The target was the ergosterol biosynthesis protein from Chaetothyriales.

Target sequence: MASLLPQSEGYLPLYILFVGVTAIGNAIQCYNTLSYTRRLYPGQPSATTQSSKGSKGSSPEGSSSPATPLSSRTFGTWTLAVGIVRLFAAYHINEAPWFQLQMLTNVVGLVHFGLEAFVYKTCSPSGPWLAPVSVALIGLVWSTAQYSFYVR

Starting minibinder sequence: SYMEELKKKALELLEELKKKAGGNEDLRIFVAAMEIAYYGIEGDADNPEAYMEFFVKFLEALKERA

A model of the two together, with the target as the first chain:
């Protein structure tokens, strides 16, 4: 494995590779099960749903999540796209278009999860939400701070 | 358990990298980022063993490079 890692100077490309591979793993997970996506997007138990009618007699844990098998696969498909971008960018870290593109994957993630937590209220700003937000925030800040080190 | 062994190994690798970093700011940032990733896997993943296995292998490969 060591010989497969990006050989460029600095540690940012190693970080980008790691989060790219884990994004691909998350994409696979989204296709294999709904439970991850339901935890990531738990919804609002009292604000929308209480439509309390659902066809069931009770509301099981996580039943307020708006996630469906299709929405989980849709989310998995954009996470895969992001992961592919990051995977390639890790090996092209000194090329401005690739560096900028991987930065933009972080902007996309922050915008999406920010809107879902604070505008659409499908995410809670806690728990599983913190992982993708932390990844994106760290990546964006680090990339911004070291842009001139990598893109000369 | 296997997961507990993976967690122990992951934390040992992080600590080794942190000590190796010393004043190297880039490596310190990297270790901090990976520490945050560790707690995301440990707390939130549906299949945490697979992610933790990758985490450990990734850090082992990085350590060999250094």
């Amino acid at each position: 494995m060591a010989s497969l890692l990006p050989q460029s100077e600095g540690y940012l490309p190693l970080y980008i590779l790691f989060v790219g591979v884990t994004a691909i793993g998350n994409a696979i997970q989204c296709y294999n099960t709904l439970s991850y996506t339901r935890r990531l997007y738990p919804g609002q138990p009292s604000a929308t749903t209480q439509s309390s009618k659902g066809s069931k007699g009770s509301s099981p844990e996580g039943s307020s999540s708006p996630a469906t098998p299709l929405s989980s696969r849709t989310f998995g498909t954009w996470t895969l796209a992001v992961g592919i971008v990051r995977l390639f960018a890790a090996y092209h870290i000194n090329e401005a278009p690739w560096f900028q593109l991987q930065m933009l994957t972080n902007v996309v993630g922050l915008v999406h999860f920010g809107l879902e937590a604070f505008v659409y209220k499908t995410c809670s700003p806690s728990g599983p939400w913190l992982a993708p937000v932390s990844v994106a925030l760290i990546g964006l800040v680090w990339s911004t701070a070291q842009y001139s080190f990598y893109v000369r | 358990s296997y997961m507990e062994e993976l967690k122990k190994k992951a934390l040992e690798l992080l600590e080794e990298l942190k000590k190796k970093a010393g004043g190297n700011e880039d490596l310190r940032i990297f270790v901090a980022a990976m520490e945050i990733a560790y707690y995301g896997i440990e707390g939130d993943a549906d299949n945490p063993e697979a992610y933790m296995e990758f985490f450990v292998k990734f850090l082992e490969a990085l350590k060999e490079r250094a």

All structures were predicted, and every binding outcome was inferred from them rather than measured.

## Variant 1: M34E/N47S

Binder Met34, in helix 2, lay against target Phe18, while binder Asn47, in the following loop, grazed target Gln29. The double mutation was predicted to impair binding and was not kept. Glu34 and Ser47 had the same neighbours as the residues they replaced, but binder Ile36, Phe54 and Phe58 lost some packing. A carboxylate against an aromatic ring was a plausible cause, although the two mutations were not tested separately.

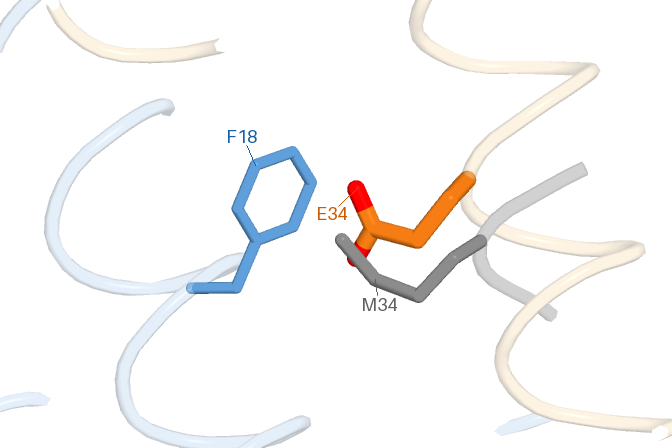
M34E beside target Phe18, with the old side chain in gray, the new one in orange and the target in blue. Each close-up shows one of several predicted models, with close polar atoms joined by dashes; the discussion ignores those that don't recur across predictions.

## Variant 2: F55D

Phe55, in binder helix 3, also rested on target Phe18. Aspartate here was predicted to be severely damaging, and the starting design remained the baseline. Asp55 still met Phe18, while binder Asp46 lost its polar links to target Ser35 and Arg39. The mutation probably replaced favorable aromatic packing with a charge that was costly to withdraw from water.

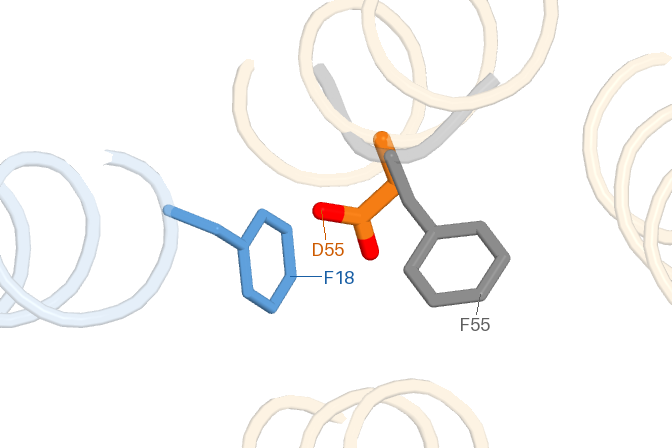
F55D with target Phe18.

## Variant 3: D26L

Asp26, early in binder helix 2, contacted target Tyr11 and hydrogen-bonded to target Gln146. The variant was expected to be a much weaker binder and was dropped. It could not be placed reliably on the target, so no contacts explained the result. A bulkier, branched hydrophobic side chain may have fitted poorly at this partly polar site.

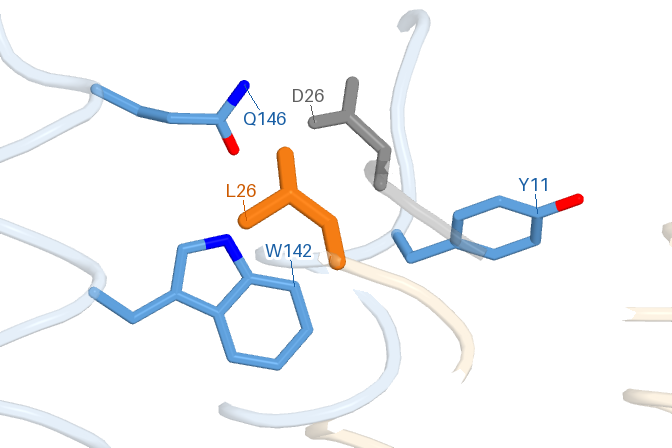
D26L with target Tyr11, Trp142 and Gln146.

## Variant 4: D44F

At the end of binder helix 2, Asp44 made only glancing contact with target Tyr36, Arg39 and Pro128. The mutation was predicted to improve binding and entered the baseline. Phe44 settled against target Thr22, Asn26 and Tyr36, and its backbone hydrogen-bonded to target Gln29, although binder Asp46 lost its bonds to target Ser35 and Arg39. The benefit may have come as much from removing a poorly paired carboxylate as from adding the ring.

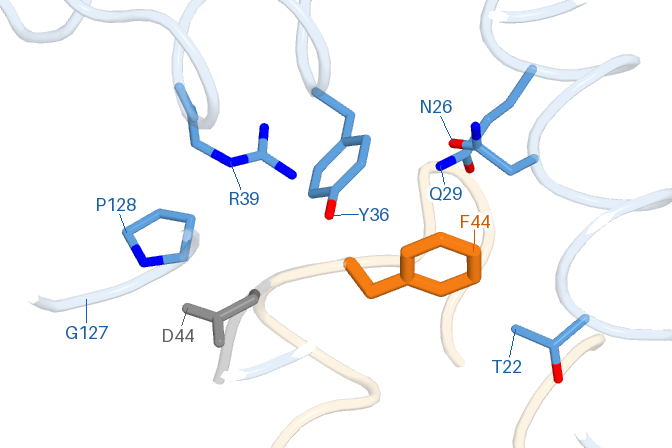
D44F among target Thr22, Asn26, Gln29, Tyr36, Arg39 and Pro128.

## Variant 5: G43E

Binder Gly43, in helix 2, formed a hydrogen bond through its backbone to target Arg39. Glutamate was predicted to impair binding greatly and was rejected. Glu43 only brushed Arg39, and neighbouring Phe44 came away from target Thr22, Asn26 and Tyr36. The opposite charges of Glu43 and Arg39 yielded no salt bridge, and the added side chain probably disturbed the seating of the helix end.

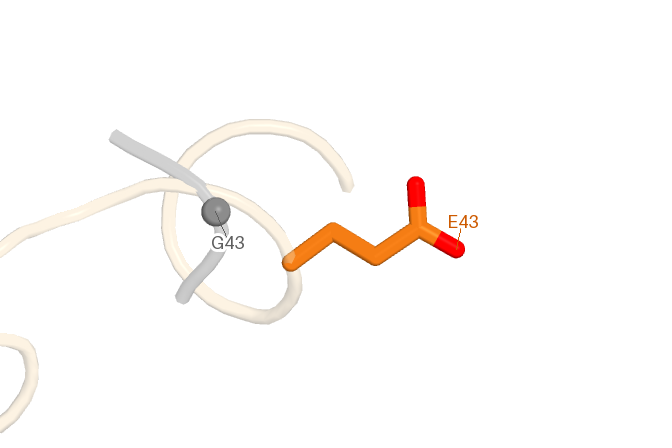
G43E with the old binder overlaid on the new pose and no target residue near enough to draw.

## Variant 6: D26A

In the baseline, binder Asp26 touched target Tyr11 and hydrogen-bonded to its backbone, as well as to target Trp142 and Gln146. Alanine was predicted to be tolerated, and the baseline was unchanged. Ala26 lost those bonds and scarcely reached Tyr11 and Trp142. The hydrogen bonds therefore seemed dispensable, suggesting that the earlier leucine had been penalized for its bulk or shape.

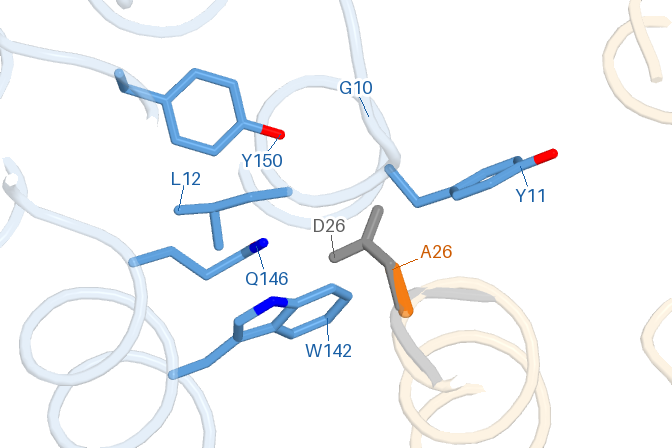
D26A with nearby target residues, including Tyr11, Trp142 and Gln146.

## Variant 7: F44Y

Binder Phe44 lay against target Thr22, Asn26 and Tyr36, with a backbone hydrogen bond to target Gln29. Adding a hydroxyl left predicted binding about the same, so Phe44 stayed. Tyr44 instead contacted target Gly127 and Pro128, and its backbone bonded to target Arg39. This region apparently offered alternative, similarly favorable placements for a ring.

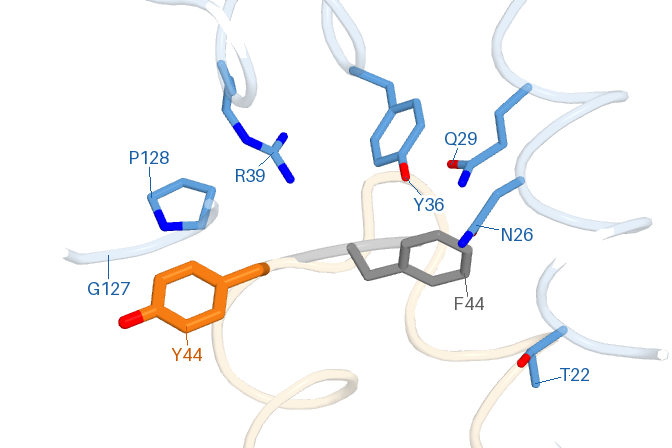
F44Y among target Thr22, Asn26, Tyr36, Arg39, Gly127 and Pro128.

## Variant 8: F30Y

Phe30, in binder helix 2, was surrounded by target Tyr11, Leu14, Tyr15 and Trp142. Tyrosine was predicted to be highly damaging and was not retained. Tyr30 kept the same partners, while binder Leu62 lost contact with target Leu14. These modest changes did not explain so large an effect. One possibility was that the largely nonpolar pocket offered the hydroxyl neither room nor a hydrogen-bond partner.

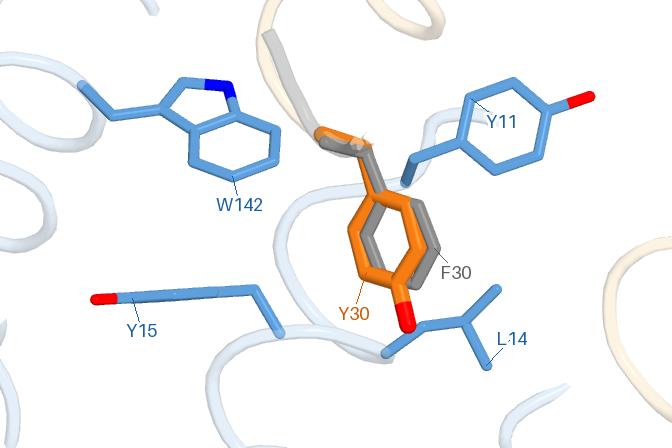
F30Y with target Tyr11, Leu14, Tyr15 and Trp142.

## Variant 9: L27K

Binder Leu27, in helix 2, leaned on target Tyr11. The variant was expected to bind about as well as the baseline and was not adopted. Lys27 preserved the contact, probably because its methylene groups could lie along the ring while its charged tip remained in solvent.

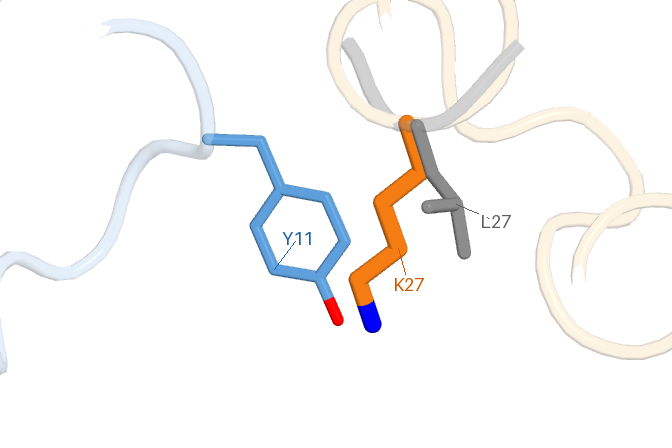
L27K beside target Tyr11.

## Variant 10: G40L/L62V

Gly40, in binder helix 2, had no consistent contact with the target, and Leu62, in binder helix 3, touched target Tyr11 and Leu14. Together the mutations were predicted to be advantageous, and both joined D44F in the baseline. Leu40 reached target Leu130 and Ala131, whereas the shorter Val62 retained only Leu14. Filling the space over the glycine with a hydrophobic side chain was a plausible source of the gain, but neither mutation was tested alone.

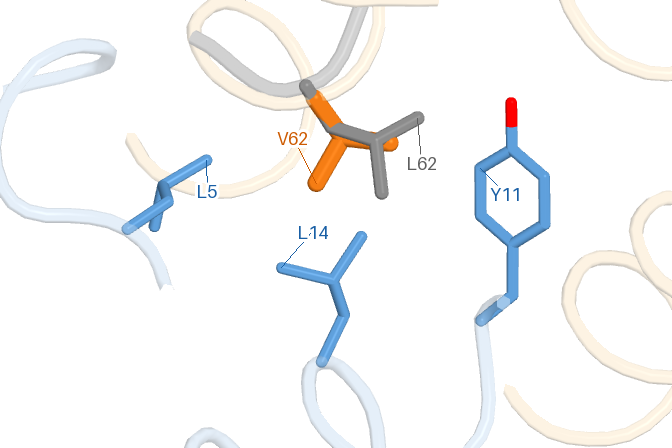
L62V with target Leu5, Tyr11 and Leu14.

## Variant 11: A66N

The binder's C-terminal Ala66 made marginal contact with target Tyr11. Asparagine was predicted to be neutral for binding and was not carried forward. Asn66 formed a hydrogen bond to Tyr11, while binder Glu64 lost contact with target Ala2. At a presumably mobile chain end, the new bond may have offered little over hydrogen bonding to water.

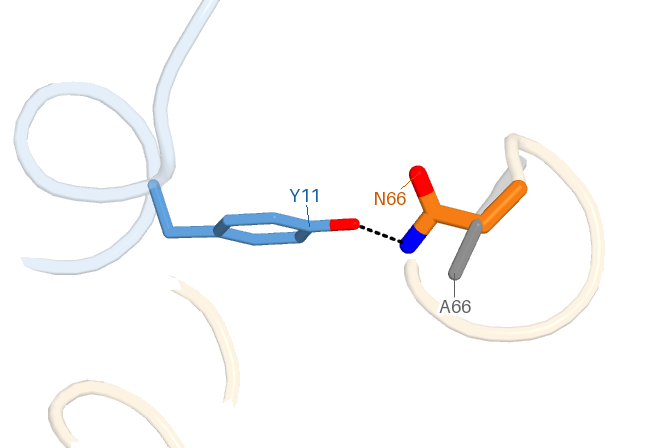
A66N beside target Tyr11.

## Variant 12: L27M

Binder Leu27 still rested against target Tyr11 in the baseline. With methionine, predicted binding was essentially unchanged, and leucine was retained. Met27 made the same contact, and nothing shifted elsewhere. Together with the lysine variant, this suggested that several side chains with an aliphatic stretch could cover the tyrosine ring.

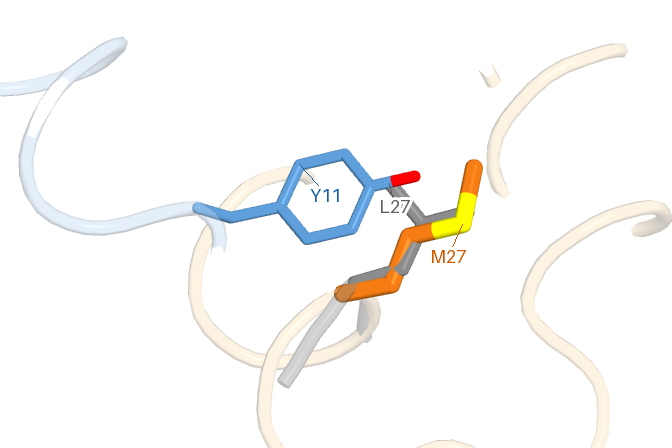
L27M beside target Tyr11.

## Variant 13: R65K

Arg65, near the end of binder helix 3, hydrogen-bonded to the backbone of target Pro6 and contacted target Leu14. The exchange was predicted to be tolerated but did not alter the baseline. Lys65 lay against target Leu5 and lacked the hydrogen bond. The guanidinium group thus seemed inessential, at least when another long, basic side chain took its place.

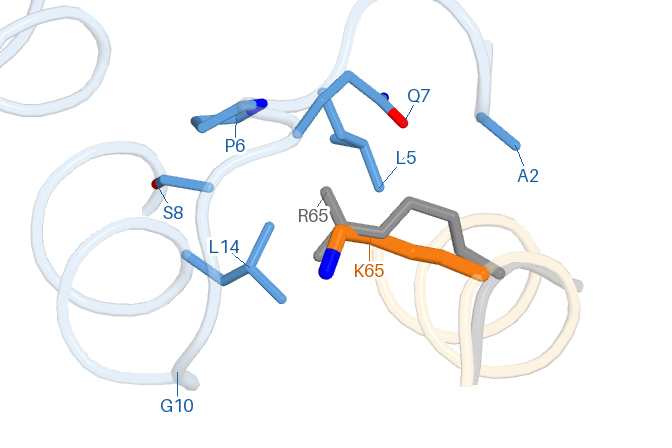
R65K with nearby target residues, including Leu5, Pro6, Ser8 and Leu14.

## Variant 14: F44L

The ring of binder Phe44 contacted target Thr22, Asn26 and Tyr36, and its backbone bonded to target Gln29. The leucine variant was expected to be a comparable binder, so the baseline stood. Leu44 kept the backbone bond and exchanged the ring's partners for target Ala131, while binder Phe54 picked up target Thr22. Aromaticity was apparently not required at position 44.

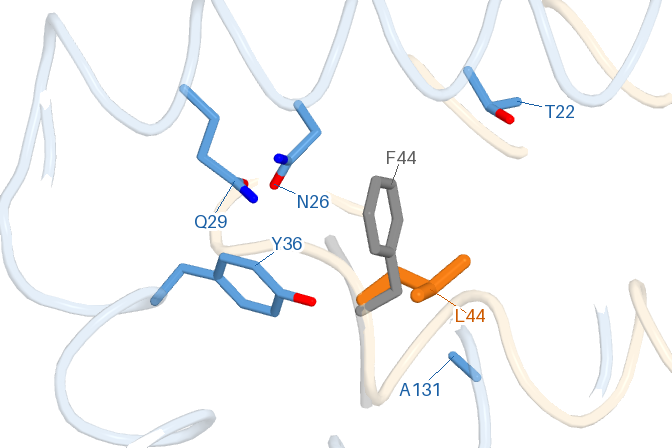
F44L with target Thr22, Asn26, Gln29, Tyr36 and Ala131.

## Variant 15: F55Y

Binder Phe55 met the ring of target Phe18. Tyrosine was predicted to be tolerated, without displacing the baseline. Tyr55 maintained that contact, and comparison with the aspartate variant suggested that an uncharged ring suited the site. Unlike binder position 30, this position probably left the hydroxyl room to reach solvent.

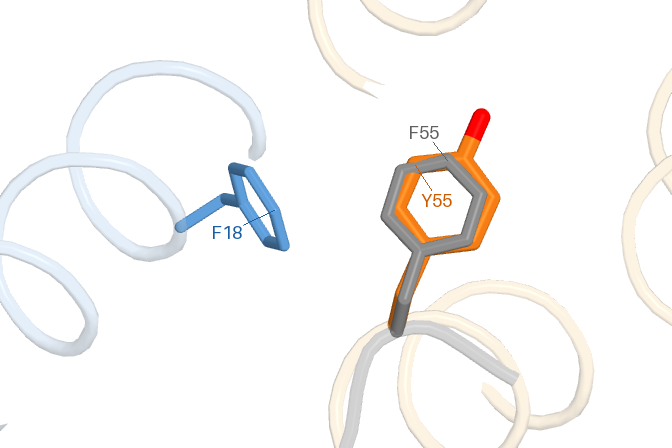
F55Y beside target Phe18.

## Variant 16: A45G/E64H

Binder Ala45, in the loop between helices 2 and 3, skimmed target Gln29 and Arg39, and binder Glu64, in helix 3, touched target Ala2. The pair was predicted to have little effect on binding and was not kept. The Gly45 backbone hydrogen-bonded to Arg39, and His64 stayed on Ala2. Binder Glu42 and Gly43 formed new backbone bonds to the target, but Gly43 released Arg39 and binder Phe44 lost target Asn26 and Tyr36. These gains and losses may have cancelled.

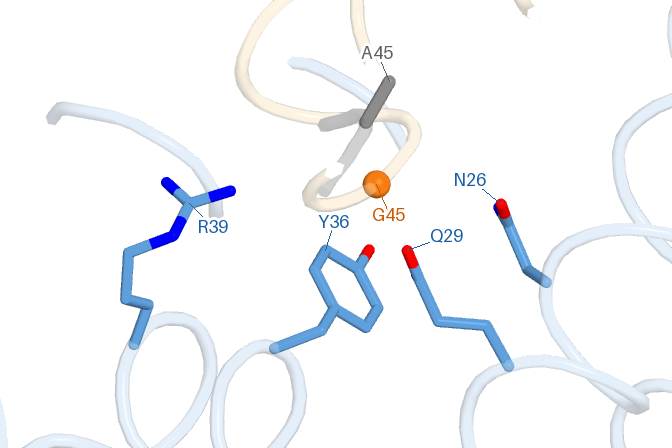
A45G with target Asn26, Gln29, Tyr36 and Arg39.

## Variant 17: L27K/F44S

Binder Leu27 covered target Tyr11, while binder Phe44 engaged target Thr22, Asn26, Gln29 and Tyr36. The combination was predicted to be tolerated, and the baseline was retained. Lys27 stayed on Tyr11, but Ser44 only grazed target Tyr36, Arg39 and Ala131. Binder Tyr51 gained hydrogen bonds to target Asn26 and Gln29, perhaps compensating. Tolerance of serine in this background supported the inference that avoiding aspartate at position 44 mattered more than bulk.

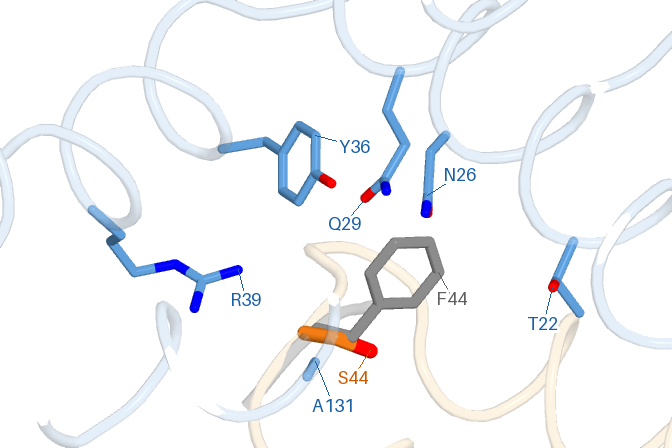
F44S with target Thr22, Asn26, Gln29, Tyr36, Arg39 and Ala131.

## Variant 18: D46P

Asp46, in the binder loop, contacted target Gln29 and Thr33, hydrogen-bonded to target Gln29 and Ser35, and formed a salt bridge with target Arg39. The variant was expected to be a stronger binder and became the baseline. Pro46 gave up the polar bonds and nestled against target Asn26, Gln29 and Tyr36. Binder Ile41 reached target Phe18, and binder Phe44 shifted from target Thr22 to Gly127 and Pro128. Proline may have stiffened the loop in a shape that packed well, outweighing a salt bridge that had come and gone across earlier variants.

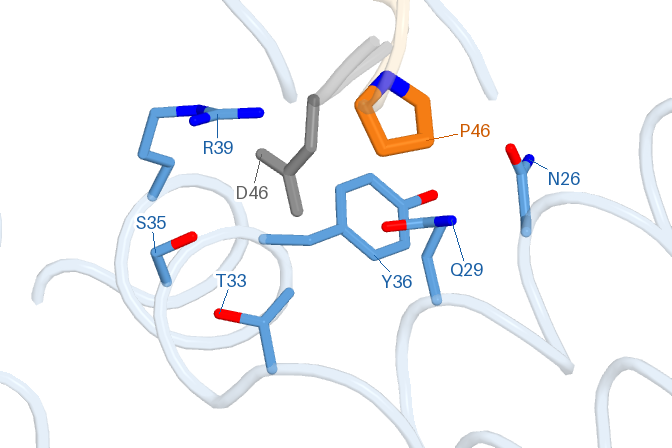
D46P with target Asn26, Gln29, Thr33, Ser35, Tyr36 and Arg39.

## Variant 19: E64L

Binder Glu64 lay against Ala2 near the target's N terminus. Leucine was predicted neither to improve nor to impair binding and was not adopted. Leu64 kept the same partner, and binder Arg65 gained contact with target Gln7. The small alanine probably offered too little surface to reward a more hydrophobic neighbour.

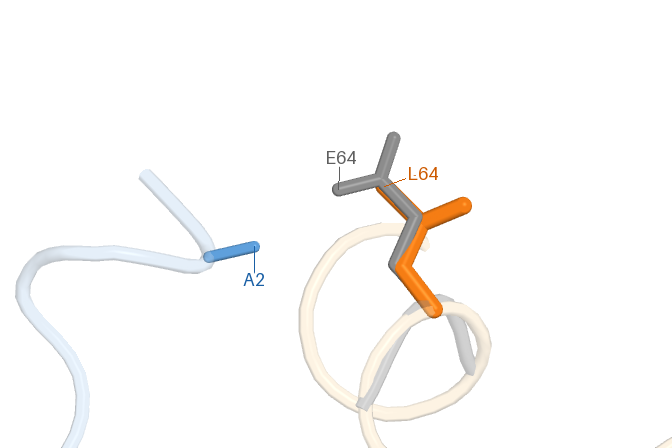
E64L beside target Ala2.

## Final design and preferences of the target

The best design was variant 18, which carried G40L/D44F/D46P/L62V. It was expected to be a far stronger binder than the starting design, and its interface was predicted with confidence.

Final sequence: SYMEELKKKALELLEELKKKAGGNEDLRIFVAAMEIAYYLIEGFAPNPEAYMEFFVKFLEAVKERA

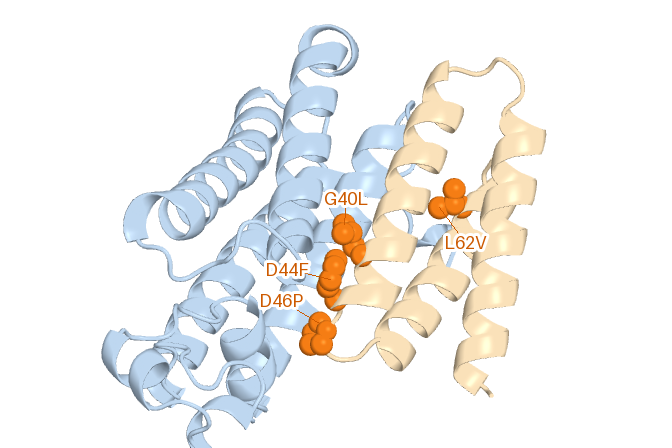
The final complex, with the target in pale blue, the binder in pale orange and the side chains that differ from the start as orange spheres.

The predictions favored a broad hydrophobic face on binder helices 2 and 3. Binder Phe30 sat among target Tyr11, Leu14, Tyr15 and Trp142, and binder Met34, Ile41, Phe54, Phe55 and Phe58 surrounded target Phe18. Binder Tyr51 added hydrogen bonds at target Gly25 and Asn26. Of the side chains compared, binder position 30 called for phenylalanine, whereas position 55 accepted phenylalanine or tyrosine.

Around this core, the predictions favored Leu40 together with Val62, an uncharged residue at binder position 44, glycine at 43 and proline at 46. Binder position 26 suited a small residue such as aspartate or alanine, while positions 27 and 64 to 66 accepted every substitution tried. The features to avoid were a hydroxyl on Phe30, leucine at 26, glutamate at 43, and acidic side chains facing target Phe18, at position 55 and probably 34. Overall, close nonpolar packing appeared to matter more to predicted binding than individual hydrogen bonds or salt bridges at the rim.